How a Nanobody Meets a Greasy, Acid-Edged Patch on a Plasmid Stabilization Protein

The target is a bacterial plasmid stabilization protein, and the binder is a nanobody. The site poses a mixed problem: a greasy patch shared by strands and helices, with acidic side chains close by. A binder has to bury oily surface and also satisfy those charges. All structures and binding outcomes described here are computed, not measured.

Target sequence: MYKILIKKSAEKDIDGINEPYLSAIINDIESLKENPRNINVKKLVNKSNEYRLRVGDYRVLFFIEEEEKVIKISRVIHRKDAYK
Starting nanobody: QVKLEESGGGSVQTGGSLRLTCAASGRTAIPLYTGWFRQAPGKEREFVSGINYFGDSTGYADSVKGRFTISRDNAKNTVDLQMNSLKPEDTAIYYCAASGTLSERTRPEDYEYWGQGTQVTVSS

Co-folded model of the target and the binder:
């Protein structure tokens, strides 16, 4: 299983999100422990270890450190803000 | 709503150990940050230790660093406080509390849910 590490930028993002979206995001992040490359995950183009998890209108950006079995959550952003 | 239930309190001699458990149950809310507080007679409730939902961030009051260890088990929905090298000064009612934010909270006012408390008594 992978370990989840929440970077401070993502911690701040998460604290600004309200229910019902918050619970869905937390649950889908937790599921990455068993399968970090599930159907809701895409690898970012031209990036070696950067990924995006889709949770409704939100995008969870993360890195995988394969040797250490660590998933680092870097951002949790609404899709409307993802291209700014 | 989140319900919190503490267990594991009791009496020990100086130098002893106790393990407290906070079991969370409830319908919908995920406790994103769980804190242990304690209150000795005639004193204000003070922060002891805390841990976020993912377990990647922990905090300790200076008075317990190196002696207490906080951990969580999300499969059991529990947060444990291992208390080693106990001193008479650790005597208090210990409370489990939960916050709806992932960020660390050290003030009692920042916590929405509280357990009933469990007595810890450390004798000389």
């Amino acid at each position: 299983m992978y370990k989840i590490l929440i970077k401070k930028s993502a911690e701040k993002d998460i604290d600004g999100i309200n229910e019902p979206y918050l619970s869905a995001i937390i649950n889908d992040i937790e599921s990455l422990k068993e399968n970090p490359r599930n159907i809701n995950v895409k690898k970012l183009v031209n990036k070696s270890n950067e990924y995006r998890l889709r949770v409704g209108d939100y995008r969870v950006l993360f890195f995988i450190e394969e040797e250490e079995k660590v998933i680092k959550i870097s951002r949790v952003i609404h899709r409307k803000d993802a291209y700014k | 709503q989140v319900k919190l239930e503490e267990s594991g309190g009791g009496s020990v001699q100086t130098g002893g150990s106790l393990r407290l458990t906070c079991a969370a149950s409830g319908r919908t809310a995920i406790p994103l940050y769980t804190g242990w507080f304690r209150q000795a007679p005639g004193k204000e409730r003070e922060f002891v230790s805390g841990i976020n939902y993912f377990g990647d961030s922990t905090g300790y009051a200076d008075s317990v660093k190196g002696r207490f260890t906080i951990s969580r088990d999300n499969a059991k929905n529990t947060v444990d406080l291992q208390m080693n090298s106990l001193k008479p000064e650790d005597t208090a009612i210990y409370y489990c509390a939960a916050s709806g934010t992932l960020s660390e909270r050290t003030r009692p006012e920042d916590y929405e849910y509280w357990g009933q408390g469990t007595q810890v008594t450390v004798s000389s």

Numbering runs sequentially along each chain. On the target, I4, I6, I14, L22, I26 and I29 supply the greasy surface, while E11, D15 and E30 supply negative charge. In the starting model, the nanobody's CDR1 (I30, L32) and CDR2 (Y53, F54, D56) mostly cover the greasy part, and its CDR3 (T101, L102, S103) reaches E11, I14 and D15. Each variant below is compared with the reference, meaning the best design so far.

1. Q: L102 in CDR3 rests against target I6, E11 and I14, and its backbone hydrogen-bonds to D15. What does the mutation L102K do? A: Computed binding goes down sharply, and the reference stays. The model no longer places K102 reliably, so there are no new contacts to read. A likely reason is that a charged lysine is poorly suited to a spot where leucine met two isoleucines.

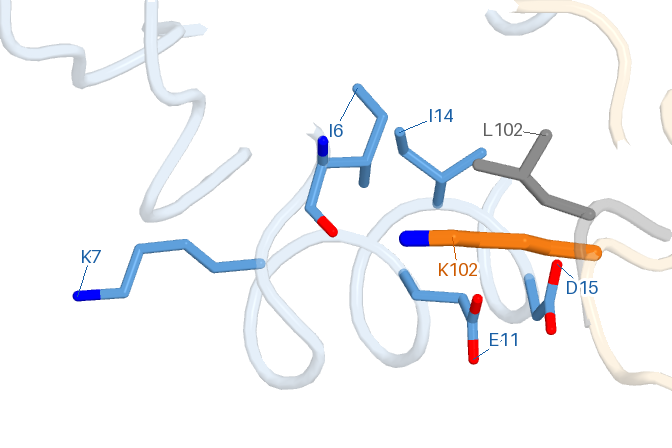
L102K in CDR3, with the old side chain in gray, the new one in orange and target residues including I6, E11, I14 and D15 in blue. Throughout, dashed lines are the polar contacts of just the one model drawn; only those that persist from model to model count as bonds in the text.

2. Q: Y33 and T34 sit in CDR1 without a steady contact to the target. What happens with Y33V/T34V? A: This variant is strongly disfavored by the calculation, so the reference is kept. Neither valine gets a dependable placement. The contacts don't explain the size of the drop, since neither original side chain was holding the target.

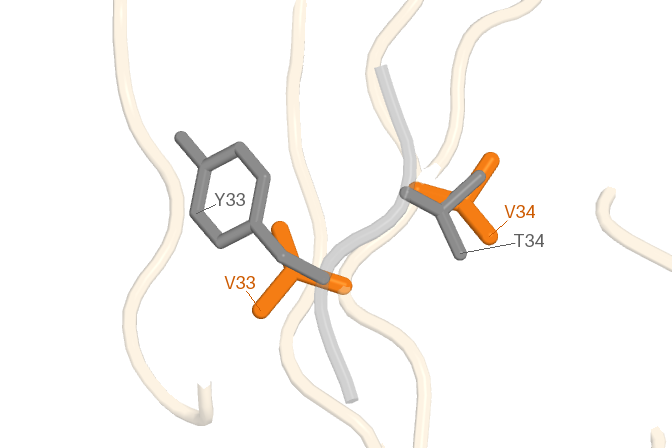
Y33V/T34V in CDR1, where no target residue lies close enough to be drawn.

3. Q: G100, early in CDR3, only grazes target L22. Can it become an aspartate, G100D? A: The mutation is predicted to diminish binding, and the reference is unchanged. D100 still only grazes L22, but nearby L102 loses its packing on I6 and S103 loses its backbone hydrogen bond to D15. Perhaps adding a side chain where glycine had none disturbs the loop.

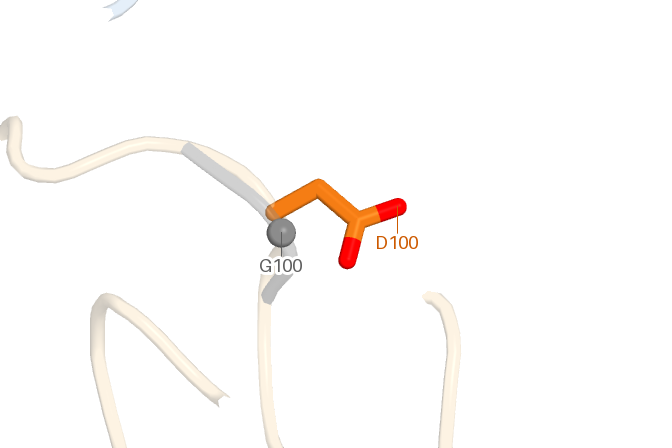
G100D in CDR3, where no target residue lies close enough to be drawn.

4. Q: Y53 in CDR2 packs against target I26, and G100 grazes L22. What if both become isoleucine, Y53I/G100I? A: Computed binding goes down, so this variant is set aside. I53 still covers I26, while I100 has no steady contact. L102 again loses I6, and S103 its backbone bond to D15. Bulk at position 100 may be involved, but the two mutations can't be separated here.

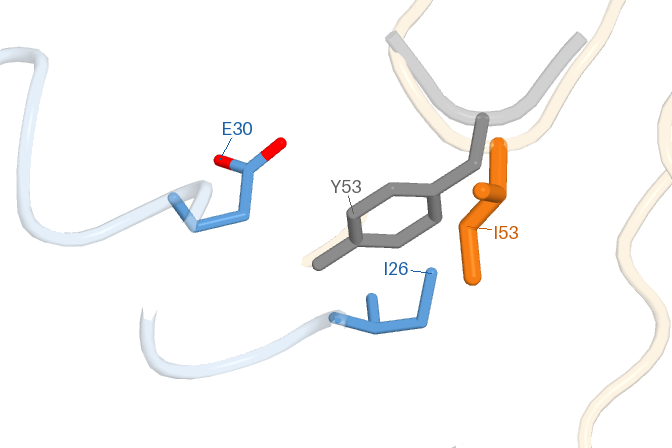
Y53I in CDR2, beside target residues I26 and E30.

5. Q: T101 in CDR3 packs on the target's acidic D15. How does T101K fare? A: It is strongly favored by the calculation and becomes the new reference. K101 keeps the packing on D15 and adds a side-chain hydrogen bond to that residue's backbone. Elsewhere, S103 now packs on E11 and R105 forms a salt bridge with D15. A positive charge beside an acidic residue is a plausible source of the gain.

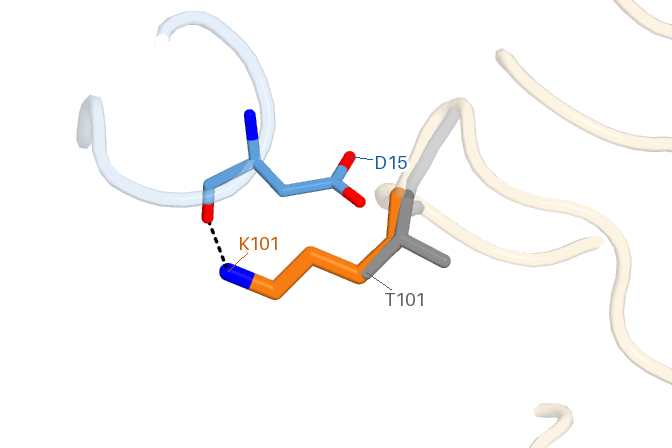
T101K in CDR3, next to target residue D15.

6. Q: Y53 packs on I26, while E104 in CDR3 has no steady target contact. What does Y53W/E104A bring? A: The pair is predicted to boost binding and is carried forward as the reference. W53 hydrogen-bonds to E30, and neighboring F54 now packs on E30 too; A104 touches nothing steadily. Tryptophan offers both a large aromatic surface and a polar group, which may help, but losing the negative charge of E104 could also matter.

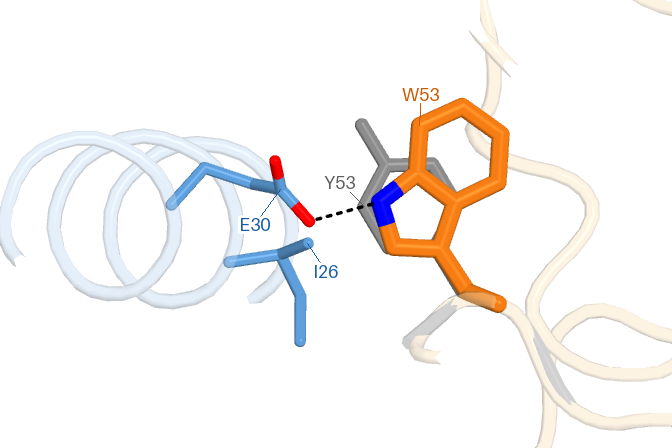
Y53W in CDR2, beside target residues I26 and E30.

7. Q: S103 in CDR3 hydrogen-bonds to target E11 and D15, packs on E11, and adds a backbone bond to D15. Would an acid serve there, as in S103D? A: Computed binding drops a long way, and the reference stands. D103 gains a salt bridge with the target's K8, yet it also sits near E11 and D15, which carry the same negative charge. That repulsion probably outweighs the new bridge.

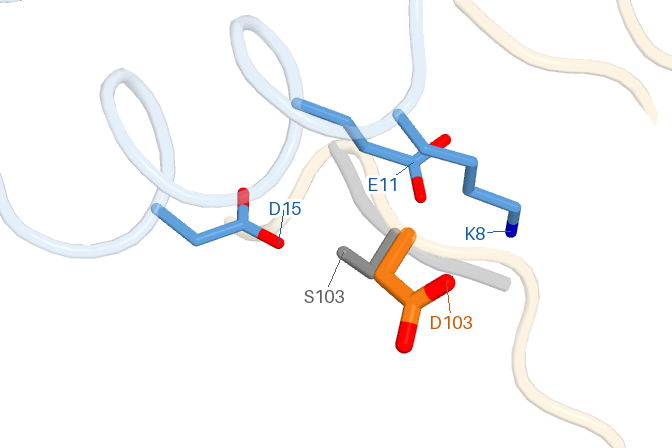
S103D in CDR3, among target residues K8, E11 and D15.

8. Q: I30 in CDR1 packs on target S23 and I26. Does the close relative leucine, I30L, change anything? A: Hardly: the calculation rates the two about equal, and the reference is retained. L30 covers the same S23 and I26. The two side chains match in size and greasiness, which fits the level result.

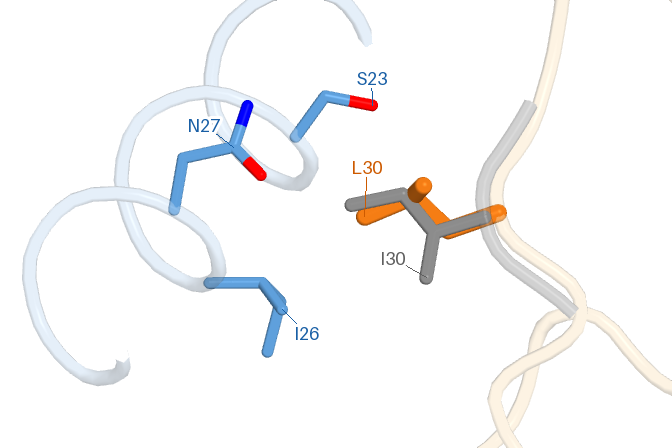
I30L in CDR1, near target residues S23, I26 and N27.

9. Q: L102 packs on I6, E11 and I14, and S103 beside it bonds to E11 and D15. What if both become threonine, L102T/S103T? A: The calculation strongly disfavors the pair, so it is not kept. T102 gains hydrogen bonds to D15 and to the backbone of E11 but no longer covers I6. T103 keeps only a side-chain bond to D15, and W53 picks up I26. Less greasy surface at 102 may contribute, though the two mutations remain entangled.

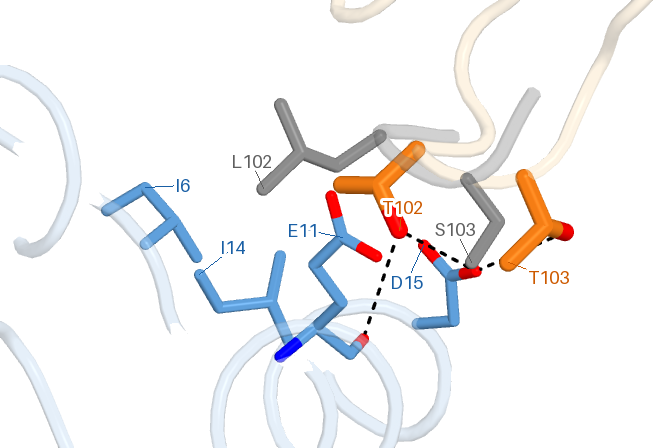
L102T/S103T in CDR3, facing target residues I6, E11, I14 and D15.

10. Q: With L102 again packing on I6, E11 and I14, how does the longer, still greasy methionine of L102M compare? A: Predicted binding is essentially unchanged, and the reference keeps its leucine. M102 holds E11, I14 and the backbone bond to D15, but gives up I6. Its similar greasiness may be why little is lost.

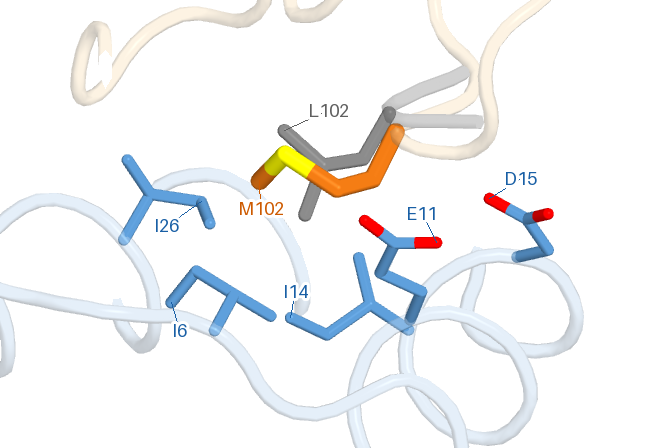
L102M in CDR3, near target residues I6, E11, I14 and D15.

11. Q: I30 packs on S23 and I26, and R105 in CDR3 forms a salt bridge with D15. What follows from I30T/R105Y? A: A large predicted loss follows, leaving the reference in place. T30 only brushes S23, Y105 finds no steady contact, and L102 slips off I6. Lost greasy cover and a lost charge pair are both reasonable suspects, and this variant can't apportion the blame.

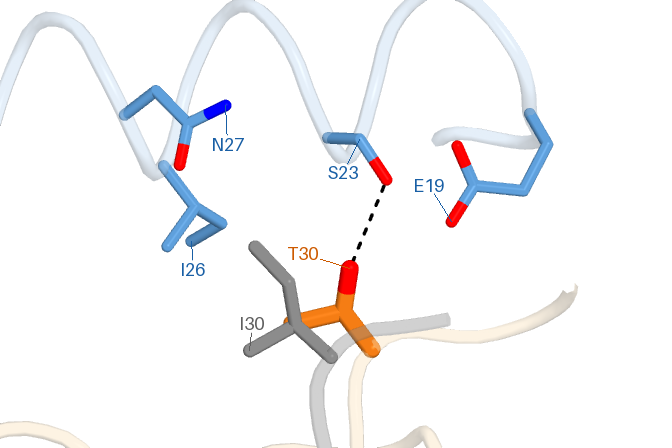
I30T in CDR1, near target residues E19, S23, I26 and N27.

12. Q: S103 is small and bonds to both E11 and D15. Can the spot take a very large aromatic, S103W? A: Computed binding falls heavily, and the reference is unchanged. W103 packs on E11 but makes none of serine's hydrogen bonds, although W53 gains I26. Tryptophan is probably too bulky to replace a small polar residue here.

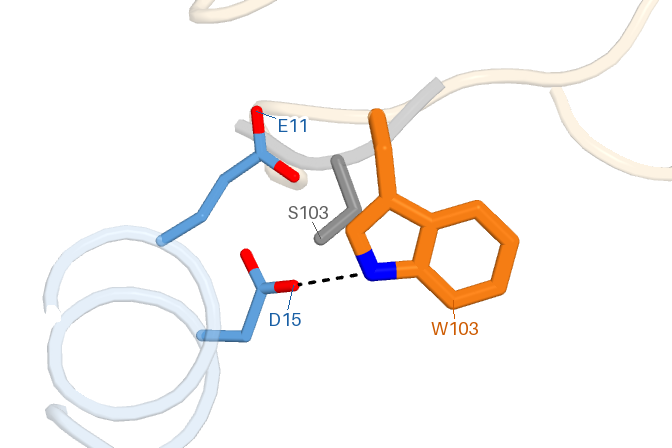
S103W in CDR3, beside target residues E11 and D15.

13. Q: W53 in CDR2 hydrogen-bonds to the acidic E30. Might a positive charge do the job instead, as in W53K? A: The mutation is predicted to diminish binding greatly, so tryptophan stays. K53 packs on I26 but shows no contact with E30, and I30 loses its hold on I26. The loss of a broad aromatic side chain is the likeliest cause.

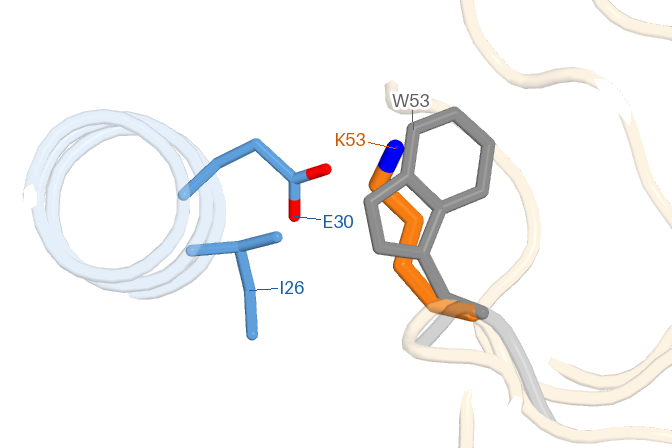
W53K in CDR2, beside target residues I26 and E30.

14. Q: L102 packs on I6, E11 and I14, with a backbone bond to D15. What does swapping it for its isomer, L102I, do? A: Computed binding goes up, and I102 enters the reference. It keeps E11, I14 and the backbone bond but loses I6. The listed contacts therefore don't explain the gain; they only show that a greasy side chain still fits.

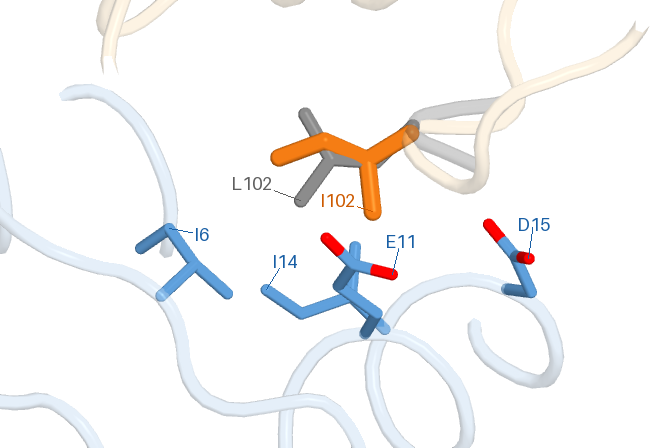
L102I in CDR3, facing target residues I6, E11, I14 and D15.

15. Q: F54 in CDR2 covers I4, I6, I26, I29 and E30, while S103 bonds to D15 through both side chain and backbone. How does F54I/S103G compare? A: Far worse, by the calculation, and the reference holds. I54 reaches only I4 and K33, and G103 merely skims E11 and D15. W53 gains I26 and I29, and I102 gains I6, but D56 loses I6. A smaller side chain at 54 and a missing polar one at 103 may both hurt.

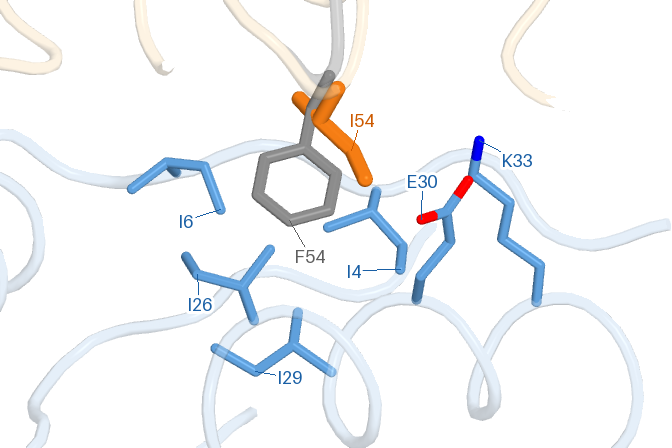
F54I in CDR2, over target residues including I4, I6, I26, I29 and K33.

16. Q: F54 spans four isoleucines and E30, and I102 packs on E11 and I14. What happens with F54Y/I102M? A: The pair is disfavored by the calculation and goes no further. Y54 keeps I4, I6 and I29 but drops I26 and E30; M102 adds I6. N52 gains a hydrogen bond to E11, while D56 leaves I6 and ends up near E11, a like charge. Tyrosine's added polarity may suit this greasy patch less well, but I102M shares the result.

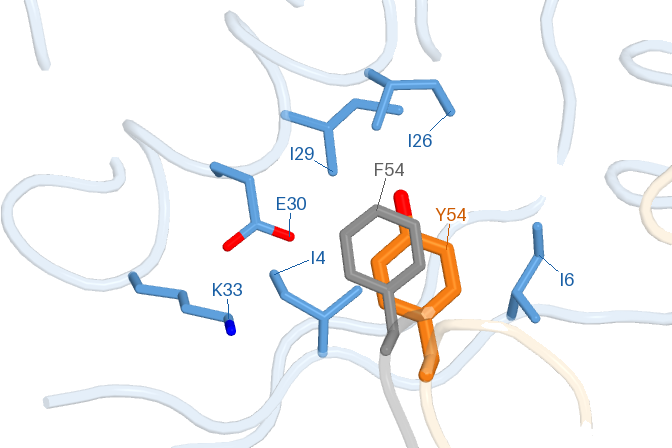
F54Y in CDR2, over target residues including I4, I6, I26, I29 and E30.

17. Q: F54 still covers I4, I6, I26, I29 and E30. Is a greasy but non-aromatic side chain enough, as in F54L? A: Computed binding goes down by a wide margin, and F54 remains. L54 holds only I4 and I6. W53 gains I26 and I102 gains I6, but D56 loses I6 and S103 its backbone bond to D15. Leucine probably lacks the broad aromatic face that phenylalanine spreads over this patch.

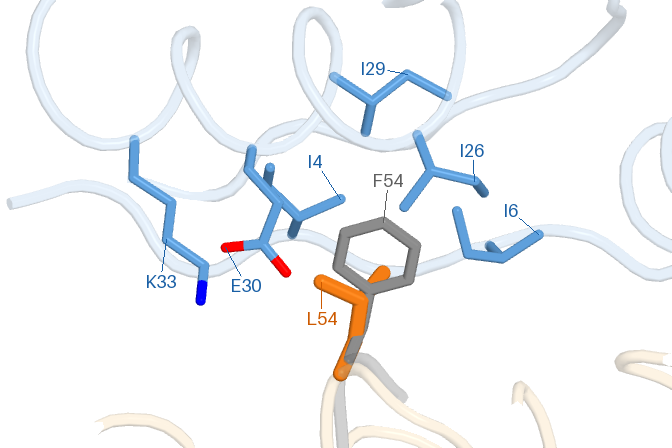
F54L in CDR2, over target residues including I4, I6, I26, I29 and E30.

The best design overall is thus the reference carrying T101K, Y53W, E104A and L102I, with a large predicted improvement over the start.

Final nanobody: QVKLEESGGGSVQTGGSLRLTCAASGRTAIPLYTGWFRQAPGKEREFVSGINWFGDSTGYADSVKGRFTISRDNAKNTVDLQMNSLKPEDTAIYYCAASGKISARTRPEDYEYWGQGTQVTVSS

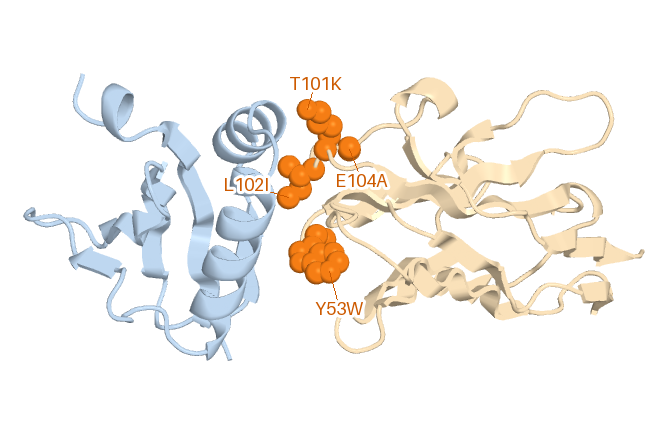
The whole final complex, with the target in pale blue, the nanobody in pale orange and the changed side chains as orange spheres.

What does this target want from a binder? The predictions favor a greasy center with polar and positive groups around it. At 54, phenylalanine is the anchor: leucine alone is much worse, and isoleucine and tyrosine also lose, though each was tested with a partner. Position 53 favors a large aromatic; lysine fails there, and tryptophan's gain came together with E104A. Position 102 needs a greasy side chain, with isoleucine ahead of leucine and methionine, and lysine is to be avoided. At 30, isoleucine and leucine serve equally.

Near D15, lysine at 101 is strongly favored. R105 adds a salt bridge, but its worth was never tested alone. Position 103 favors small, polar serine: aspartate and tryptophan are both much worse, and threonine and glycine fared badly in pairs. Avoid extra negative charge beside E11 and D15, and be wary of replacing G100, since both variants that did so lost predicted binding. Y33 and T34 also merit caution, even without direct contacts.